# Designing a minibinder for methyltransferase type 12

The target is methyltransferase type 12 from the Terrabacteria group.

Target sequence: MDHADHVRLLRDGVPTEPGVWADLGSGTGAFTLALADLLGPGATIYSVDRDADALRRQERAMQARFPTTTLHLLVADFTRPLPLPQLDGIVMANSLHFVRDKEPVLRLIRGYLRPGGRLLLVEYDTDHGNRWVPYPLSYDTWEFLAARAGFTATRLLAVHPSRYFHRIYSAASERGEDSARPS

Starting binder sequence: SVARRVMRLMRSSGNRREQRRIAREAQAISGADPRAVLRRVVEAAGVSPGRADELVGQLDQADVVDLLEFAEE

This is the structural model for those sequences.
């Protein structure tokens, strides 16, 4: 995929105003660059990956293309607690499929979001994995799992062809608001 | 695209068996990193380690997966 494909996959899930976002499992920053493009100047992105060399490549690309975006690099495992501020949104692109037991990680991730904050997921639309994509989840599986993990308003954003895995989809979900009932 | 360029290098190398062997042997490495495995595959295609790292570093994750699936063919 090229940058325009990455932007198209995220476009309908990213609000028109800058904010504080994270990209979890960002790698060399394909979707980090797309997120910066969509958020515009004044945005802050926390980019998290275990691969320090991938993050260094991402840093160079981000400085070259989106120098007005505030980029924080974290060499870390996103399945463990992260030192993140409260976020307006999170992108997980081709990173959740490495996690077998997704629900505990998704509950952790939900905790970083402000109420009404967004999670954008980019994954293969299949439930049949292999060694490179071991634990994929179709959109239908994601819709069910997101609800179990305390996300709401899950919807399909876009699709992209996949040579080996039916298609890639993007989806948006929101952190459900806690009850506002007076106690 | 960089993905088509890498696929052409892999296809033209004449050592497709070694590429396939490296990709399939990744099963013996618990938690094998797909990008690291692909770098080794591209090196086996006759590309220097520095150039393989540069080429693989320009790929998105979907391209990495596609090229690893191709290596196993």
């Amino acid at each position: 995929m090229d940058h325009a494909d990455h932007v198209r996959l995220l476009r309908d899930g990213v609000p028109t105003e800058p904010g504080v976002w994270a990209d979890l499992g960002s790698g060399t920053g394909a979707f980090t660059l797309a997120l910066a493009d969509l958020l515009g100047p004044g945005a802050t992105i926390y980019s998290v990956d275990r691969d320090a060399d991938a993050l260094r490549r991402q840093e160079r690309a981000m400085q070259a293309r989106f120098p007005t975006t505030t980029l924080h690099l974290l060499v870390a495992d996103f399945t463990r607690p992260l030192p993140l501020p409260q976020l307006d949104g999170i992108v997980m692109a081709n990173s959740l499929h490495f996690v077998r037991d997704k629900e505990p990680v998704l509950r952790l991730i939900r905790g970083y979001l402000r109420p009404g904050g967004r999670l954008l997921l980019v994954e293969y639309d299949t439930d049949h994995g292999n060694r490179w994509v071991p634990y994929p989840l179709s959109y239908d599986t994601w819709e069910f799992l997101a609800a179990r993990a305390g996300f709401t308003a899950t919807r399909l954003l876009a699709v992209h062809p996949s040579r080996y895995f039916h298609r890639i989809y993007s989806a948006a979900s929101e952190r459900g608001e806690d009850s506002a009932r007076p106690s | 695209s960089v993905a088509r360029r890498v696929m052409r290098l892999m296809r033209s190398s004449g050592n497709r068996r070694e590429q396939r062997r490296i990709a399939r042997e990744a099963q013996a490495i618990s938690g094998a990193d797909p990008r690291a495995v692909l770098r080794r595959v591209v090196e086996a295609a006759g590309v220097s380690p520095g150039r393989a790292d540069e080429l693989v570093g320009q790929l998105d994750q979907a391209d990495v997966v596609d090229l690893l699936e191709f290596a196993e063919e």

All structures and effects described here are computed predictions, not measurements, and real binding may differ.

## L to Y at position 68

The binder's L68, in helix 5, rests against the target's W132. Our model estimates that swapping it for tyrosine greatly diminishes binding, and the starting sequence remains the working design. The variant has no reliable predicted placement on the target. Tyrosine is larger and more polar than leucine, and probably fits this spot poorly.

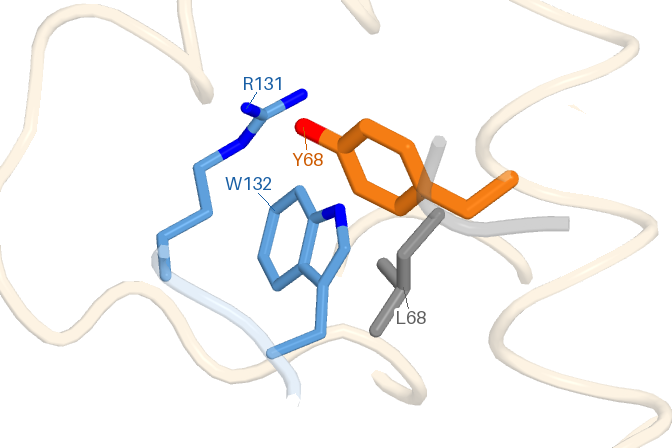
L to Y at position 68 near R131 and W132, with the old side chain gray, the new one orange and target residues blue. Each close-up shows one of several predicted models, with close polar atoms joined by dashes; the text counts only contacts that most of the models share.

## A to V at position 23, L to Y at position 68

This design pairs the same tyrosine with a swap in helix 2, where the binder's A23 grazes the target's W132. Its affinity is estimated to be far below the working design's, so both swaps are dropped. Again the binder finds no dependable position. Tyrosine alone does the same, so we learn little about valine.

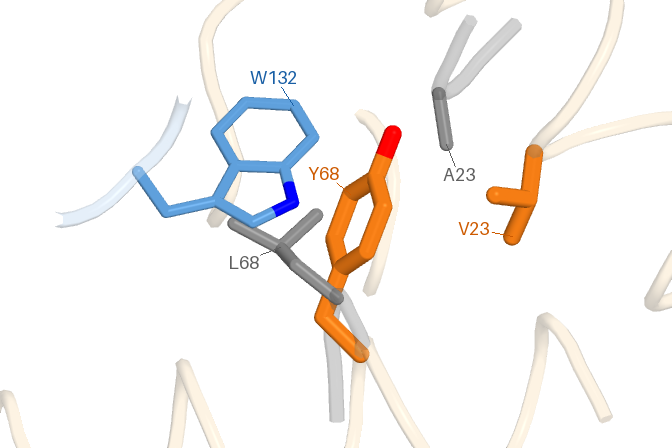
A to V at position 23 and L to Y at position 68, with the target's W132.

## Q to R at position 27

The binder's Q27 lies in a loop, against the target's R131. With arginine here, predicted binding is weaker than the working design's, and glutamine stays.

R27 still touches R131, but brings like charges together, a likely source of the penalty. Elsewhere, the binder's D66 and F70 gain contacts with the target's S162 and Y164, while its E69 leaves W132 and its E73 loses a hydrogen bond to Y164.

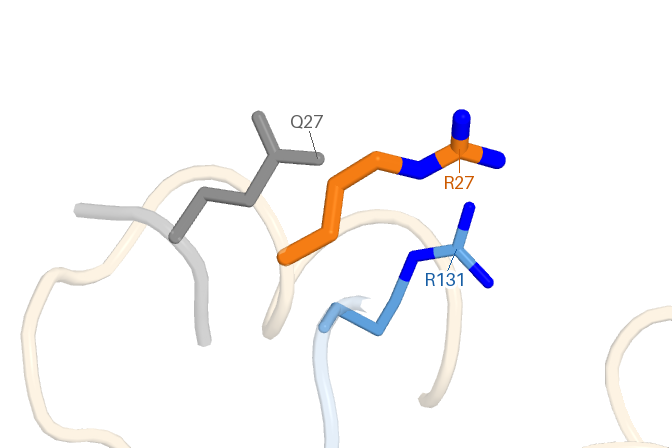
Q to R at position 27, with the target's R131.

## P to N at position 34

In helix 3, the binder's P34 sits against the target's F98 and W132. Should the binder carry asparagine instead, its affinity is expected to rise. This becomes the working design.

N34 gives up F98 but stays against W132 and hydrogen-bonds to its backbone, and the binder's A23 also settles onto W132. Proline cannot donate a hydrogen bond, so the asparagine amide plausibly helps by adding a specific polar link.

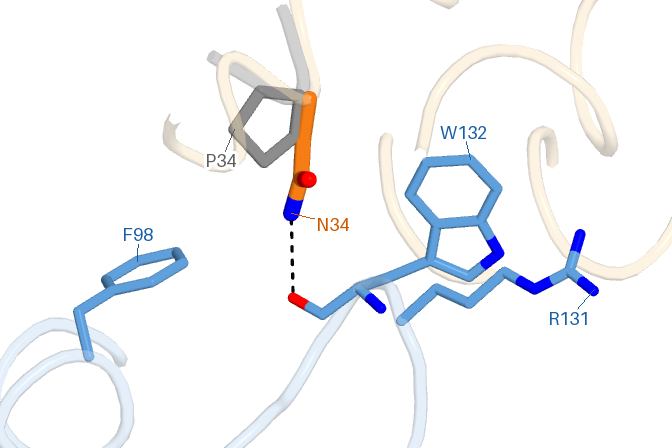
P to N at position 34, with the target's F98, R131 and W132.

## R to E at position 24, D to V at position 63

The binder's R24, in helix 2, makes a backbone hydrogen bond with the target's R131. Its D63, in helix 5, hydrogen-bonds to the backbone of the target's M1. The model estimates that swapping both sharply reduces binding, and neither swap is kept.

E24 forms a salt bridge with R131, but V63 cannot hydrogen-bond through its side chain and only brushes M1. The binder's E69 and E73 also lose contacts with Y164, and E69 with W132. Either swap could be responsible, but a new salt bridge evidently does not guarantee improvement.

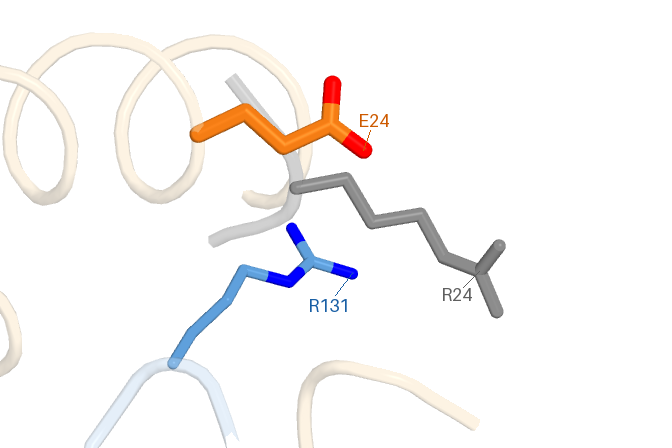
R to E at position 24, with the target's R131.

## E to M at position 72

The binder's E72, in helix 5, forms a salt bridge with the target's R131, and both leans on and hydrogen-bonds to W132. The methionine variant's estimated affinity is close to that of the working design, which keeps glutamate.

M72 retains only the packing against W132, and the binder's A23 slips off that residue. Meanwhile, the binder's A26, I29 and A32 gain backbone hydrogen bonds with R131. These may compensate for the lost polar contacts.

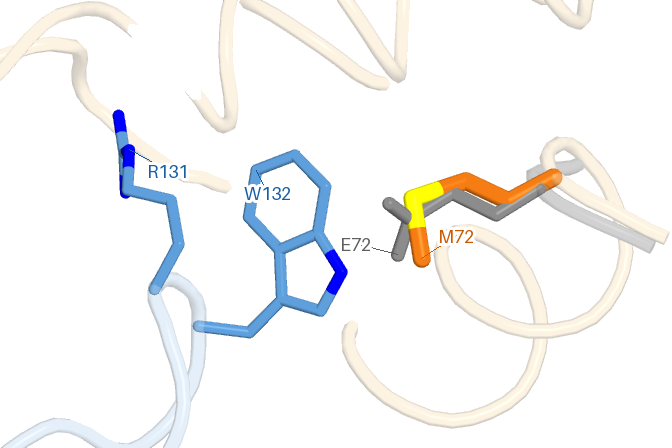
E to M at position 72, with the target's R131 and W132.

## G to A at position 31

The binder's G31, in helix 3, has no consistent contact with the target. With alanine, binding is predicted to be stronger than the working design's, and the swap is carried forward alongside N34.

The added methyl group meets the target's F98. The binder's M7 also reaches Y164, its A28 reaches W132, and its A26 makes a backbone hydrogen bond with R131, although E73 loses its bond to Y164. Alanine probably fills a small nonpolar gap, and it also favors a helix more than glycine does.

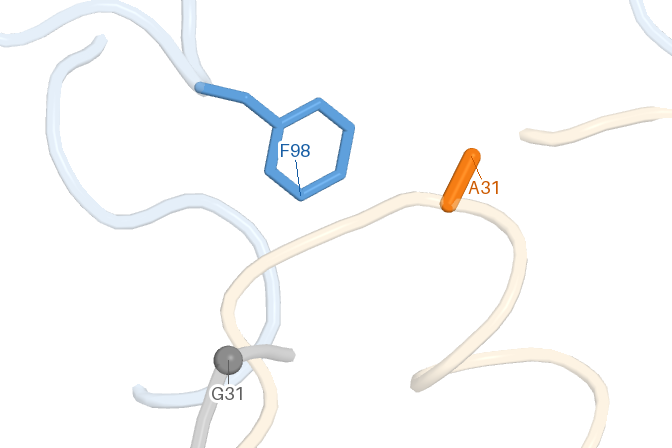
G to A at position 31, with the target's F98 and the old binder overlaid on the new pose.

## V to P at position 37

Further along helix 3, the binder's V37 contacts the target's W132. Should proline replace it, affinity is expected to fall steeply, so valine stays.

P37 still touches W132, but the binder's A23 and N34 no longer pack there, and its M7 leaves Y164. The binder's R11 also comes near the like-charged R163. Proline lacks the backbone NH that a helix relies on, so it may distort this segment and displace its neighbors.

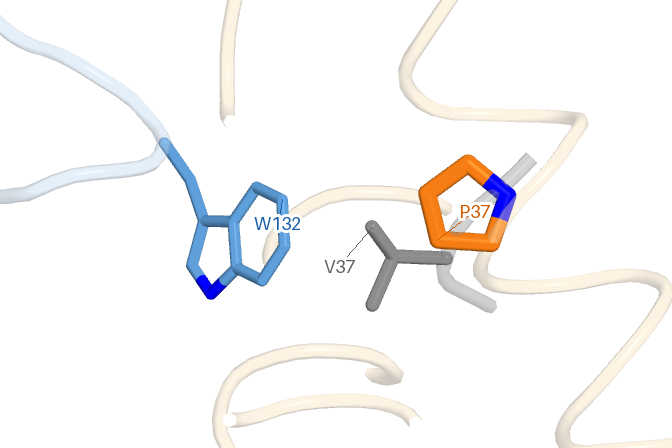
V to P at position 37, with the target's W132.

## E to W at position 54

The binder's E54, in helix 4, makes only glancing contact with the target's R57. The model estimates that tryptophan leaves binding about the same, and the swap is not adopted. W54 finds no lasting partner on the target, which suggests that a large ring adds little at the edge of the interface.

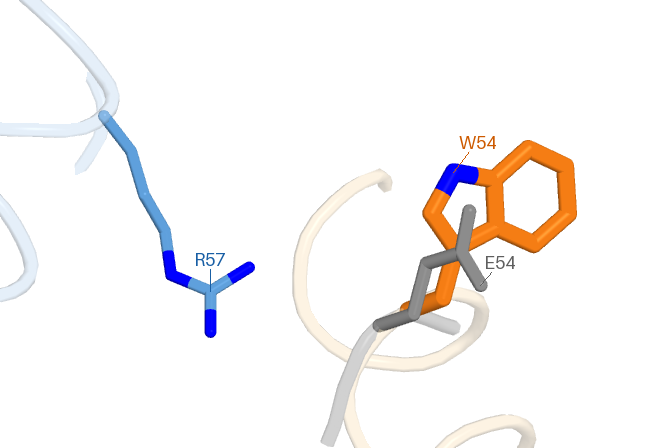
E to W at position 54, with the target's R57.

## A to E at position 23, L to Y at position 68

In the working design, the binder's A23 and L68 both lie against the target's W132. With glutamate and tyrosine in their places, affinity is estimated to be much lower, and both swaps are discarded. No trustworthy bound arrangement emerges. Burying a charge beside W132 could be costly, but Y68 was disruptive by itself, so glutamate's share is unknown.

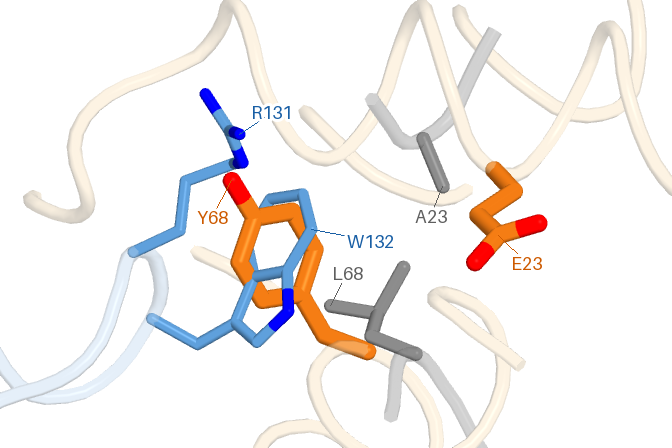
A to E at position 23 and L to Y at position 68, with the target's R131 and W132 and the variant overlaid on the earlier design's pose.

## I to R at position 29, F to V at position 70

The binder's I29, in a loop, just reaches the target's F98, while its F70, in helix 5, lies against Y164. With both swaps, predicted binding is stronger than the working design's, and both are carried forward.

R29 remains marginal to F98, V70 keeps the contact with Y164, and the binder's R11 gains a hydrogen bond to Y164. The smaller valine may make room for that bond, but neither swap is tested alone, so the credit belongs to the pair.

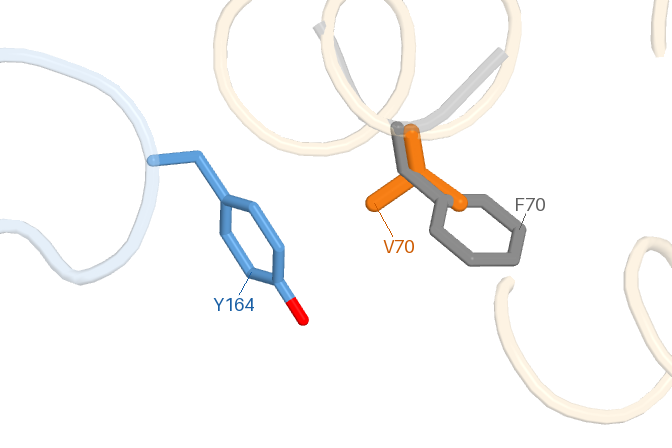
F to V at position 70, with the target's Y164.

## R to H at position 29

The binder's new loop residue, R29, only skims the target's F98. Should it become histidine, affinity is expected to hold roughly steady, and the working design keeps arginine. H29 skims F98 too. Isoleucine, arginine and histidine all make so little contact that this position probably contributes little directly.

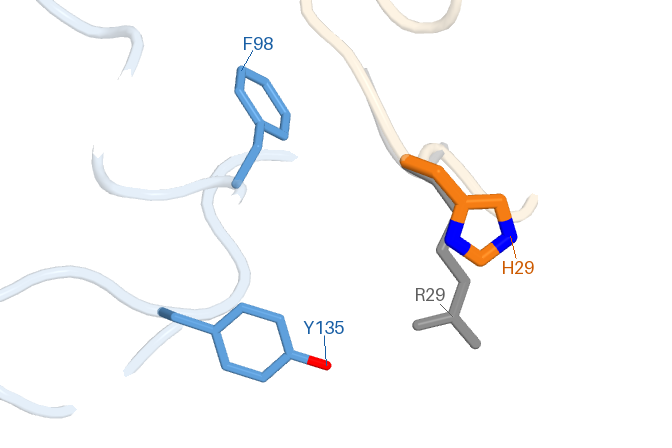
R to H at position 29, with the target's F98 and Y135.

## A to I at position 31

The binder's A31, in helix 3, sits against the target's F98. The model estimates that isoleucine diminishes binding, so alanine stays.

I31 touches the target's S95 as well as F98, so more contact is not necessarily better. Taken with the glycine result, this suggests a space that suits a methyl group but is crowded by a branched side chain.

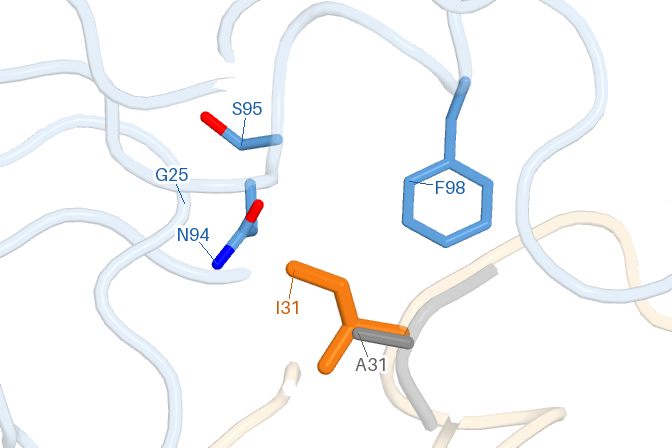
A to I at position 31, with the target's G25, N94, S95 and F98.

## D to N at position 60

The binder's D60, in the loop before helix 5, nestles against the target's M1 and H6, hydrogen-bonding to the M1 backbone and to H6. The asparagine variant's estimated affinity is far below that of the working design, and aspartate is retained.

N60 keeps only the bond to H6. The binder's L59 and Q61 find hydrogen bonds with the target's T28 and G25, but the R11 bond to Y164 and the D66 bond to S162 disappear. Since asparagine is nearly the same size as aspartate, the carboxylate probably matters, with its negative charge and its ability to accept hydrogen bonds on either oxygen.

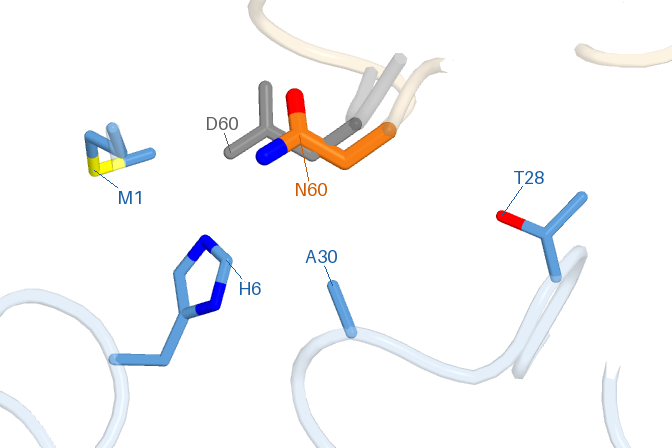
D to N at position 60, with the target's M1, H6, T28 and A30.

## L to E at position 68

The binder's L68 still rests on the target's W132 from helix 5. With glutamate here, predicted binding is far weaker than the working design's, and leucine stays. As with tyrosine, the model cannot place the binder with confidence. Both replacements bring a polar group to a nonpolar contact, suggesting that this spot needs a hydrophobic side chain of about leucine's size.

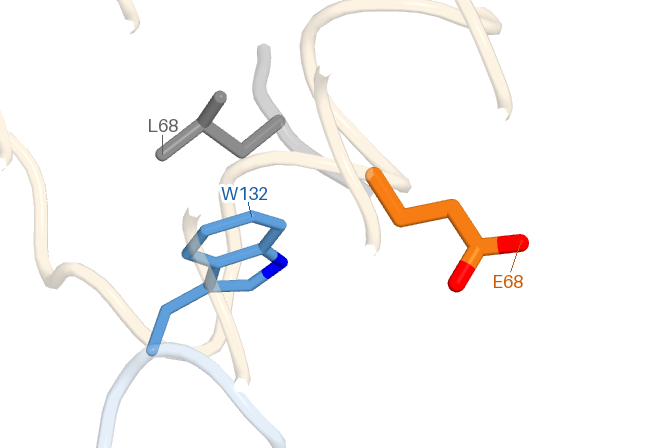
L to E at position 68, with the target's W132 and the variant overlaid on the earlier design's pose.

## The best design

The best design carries I to R at position 29, G to A at position 31, P to N at position 34 and F to V at position 70. It is predicted to bind far better than the starting binder, with a confidently modelled interface.

Final binder sequence: SVARRVMRLMRSSGNRREQRRIAREAQARSAADNRAVLRRVVEAAGVSPGRADELVGQLDQADVVDLLEVAEE

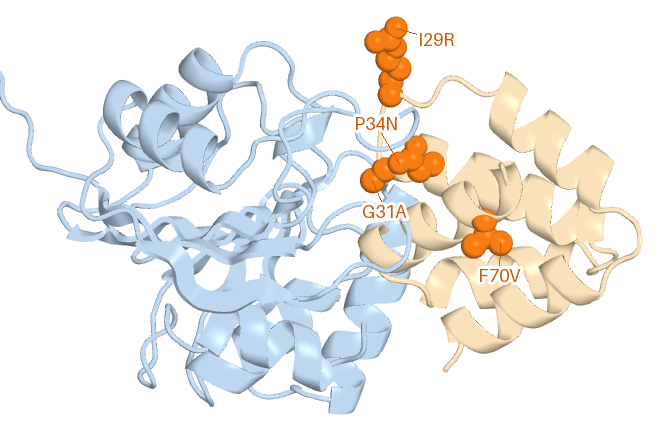
The whole final complex, with the target pale blue, the binder pale orange and the side chains that differ from the start as orange spheres.

## What this target wants from a binder

The predictions favor surrounding the target's W132 with small to medium nonpolar side chains, here the binder's A23, A26, A28, V37, V65 and L68. They also favor asparagine at binder position 34 to bond with the W132 backbone, and alanine at position 31 against the target's F98.

At the target's M1 and H6, the modelled interface relies on the binder's D60, with D63 also bonding to M1. The target's Y164 meets the binder's M7, D66, E69 and V70 and hydrogen-bonds with R11, though valine is favored only as tested, together with R29. Binder positions 29, 54 and 72 appear more tolerant.

The predictions argue against tyrosine or glutamate at binder position 68, proline at 37, a side chain as bulky as isoleucine at 31, loss of the carboxylate at 60, the combination of E24 and V63, and a positive charge at 27 beside the target's R131.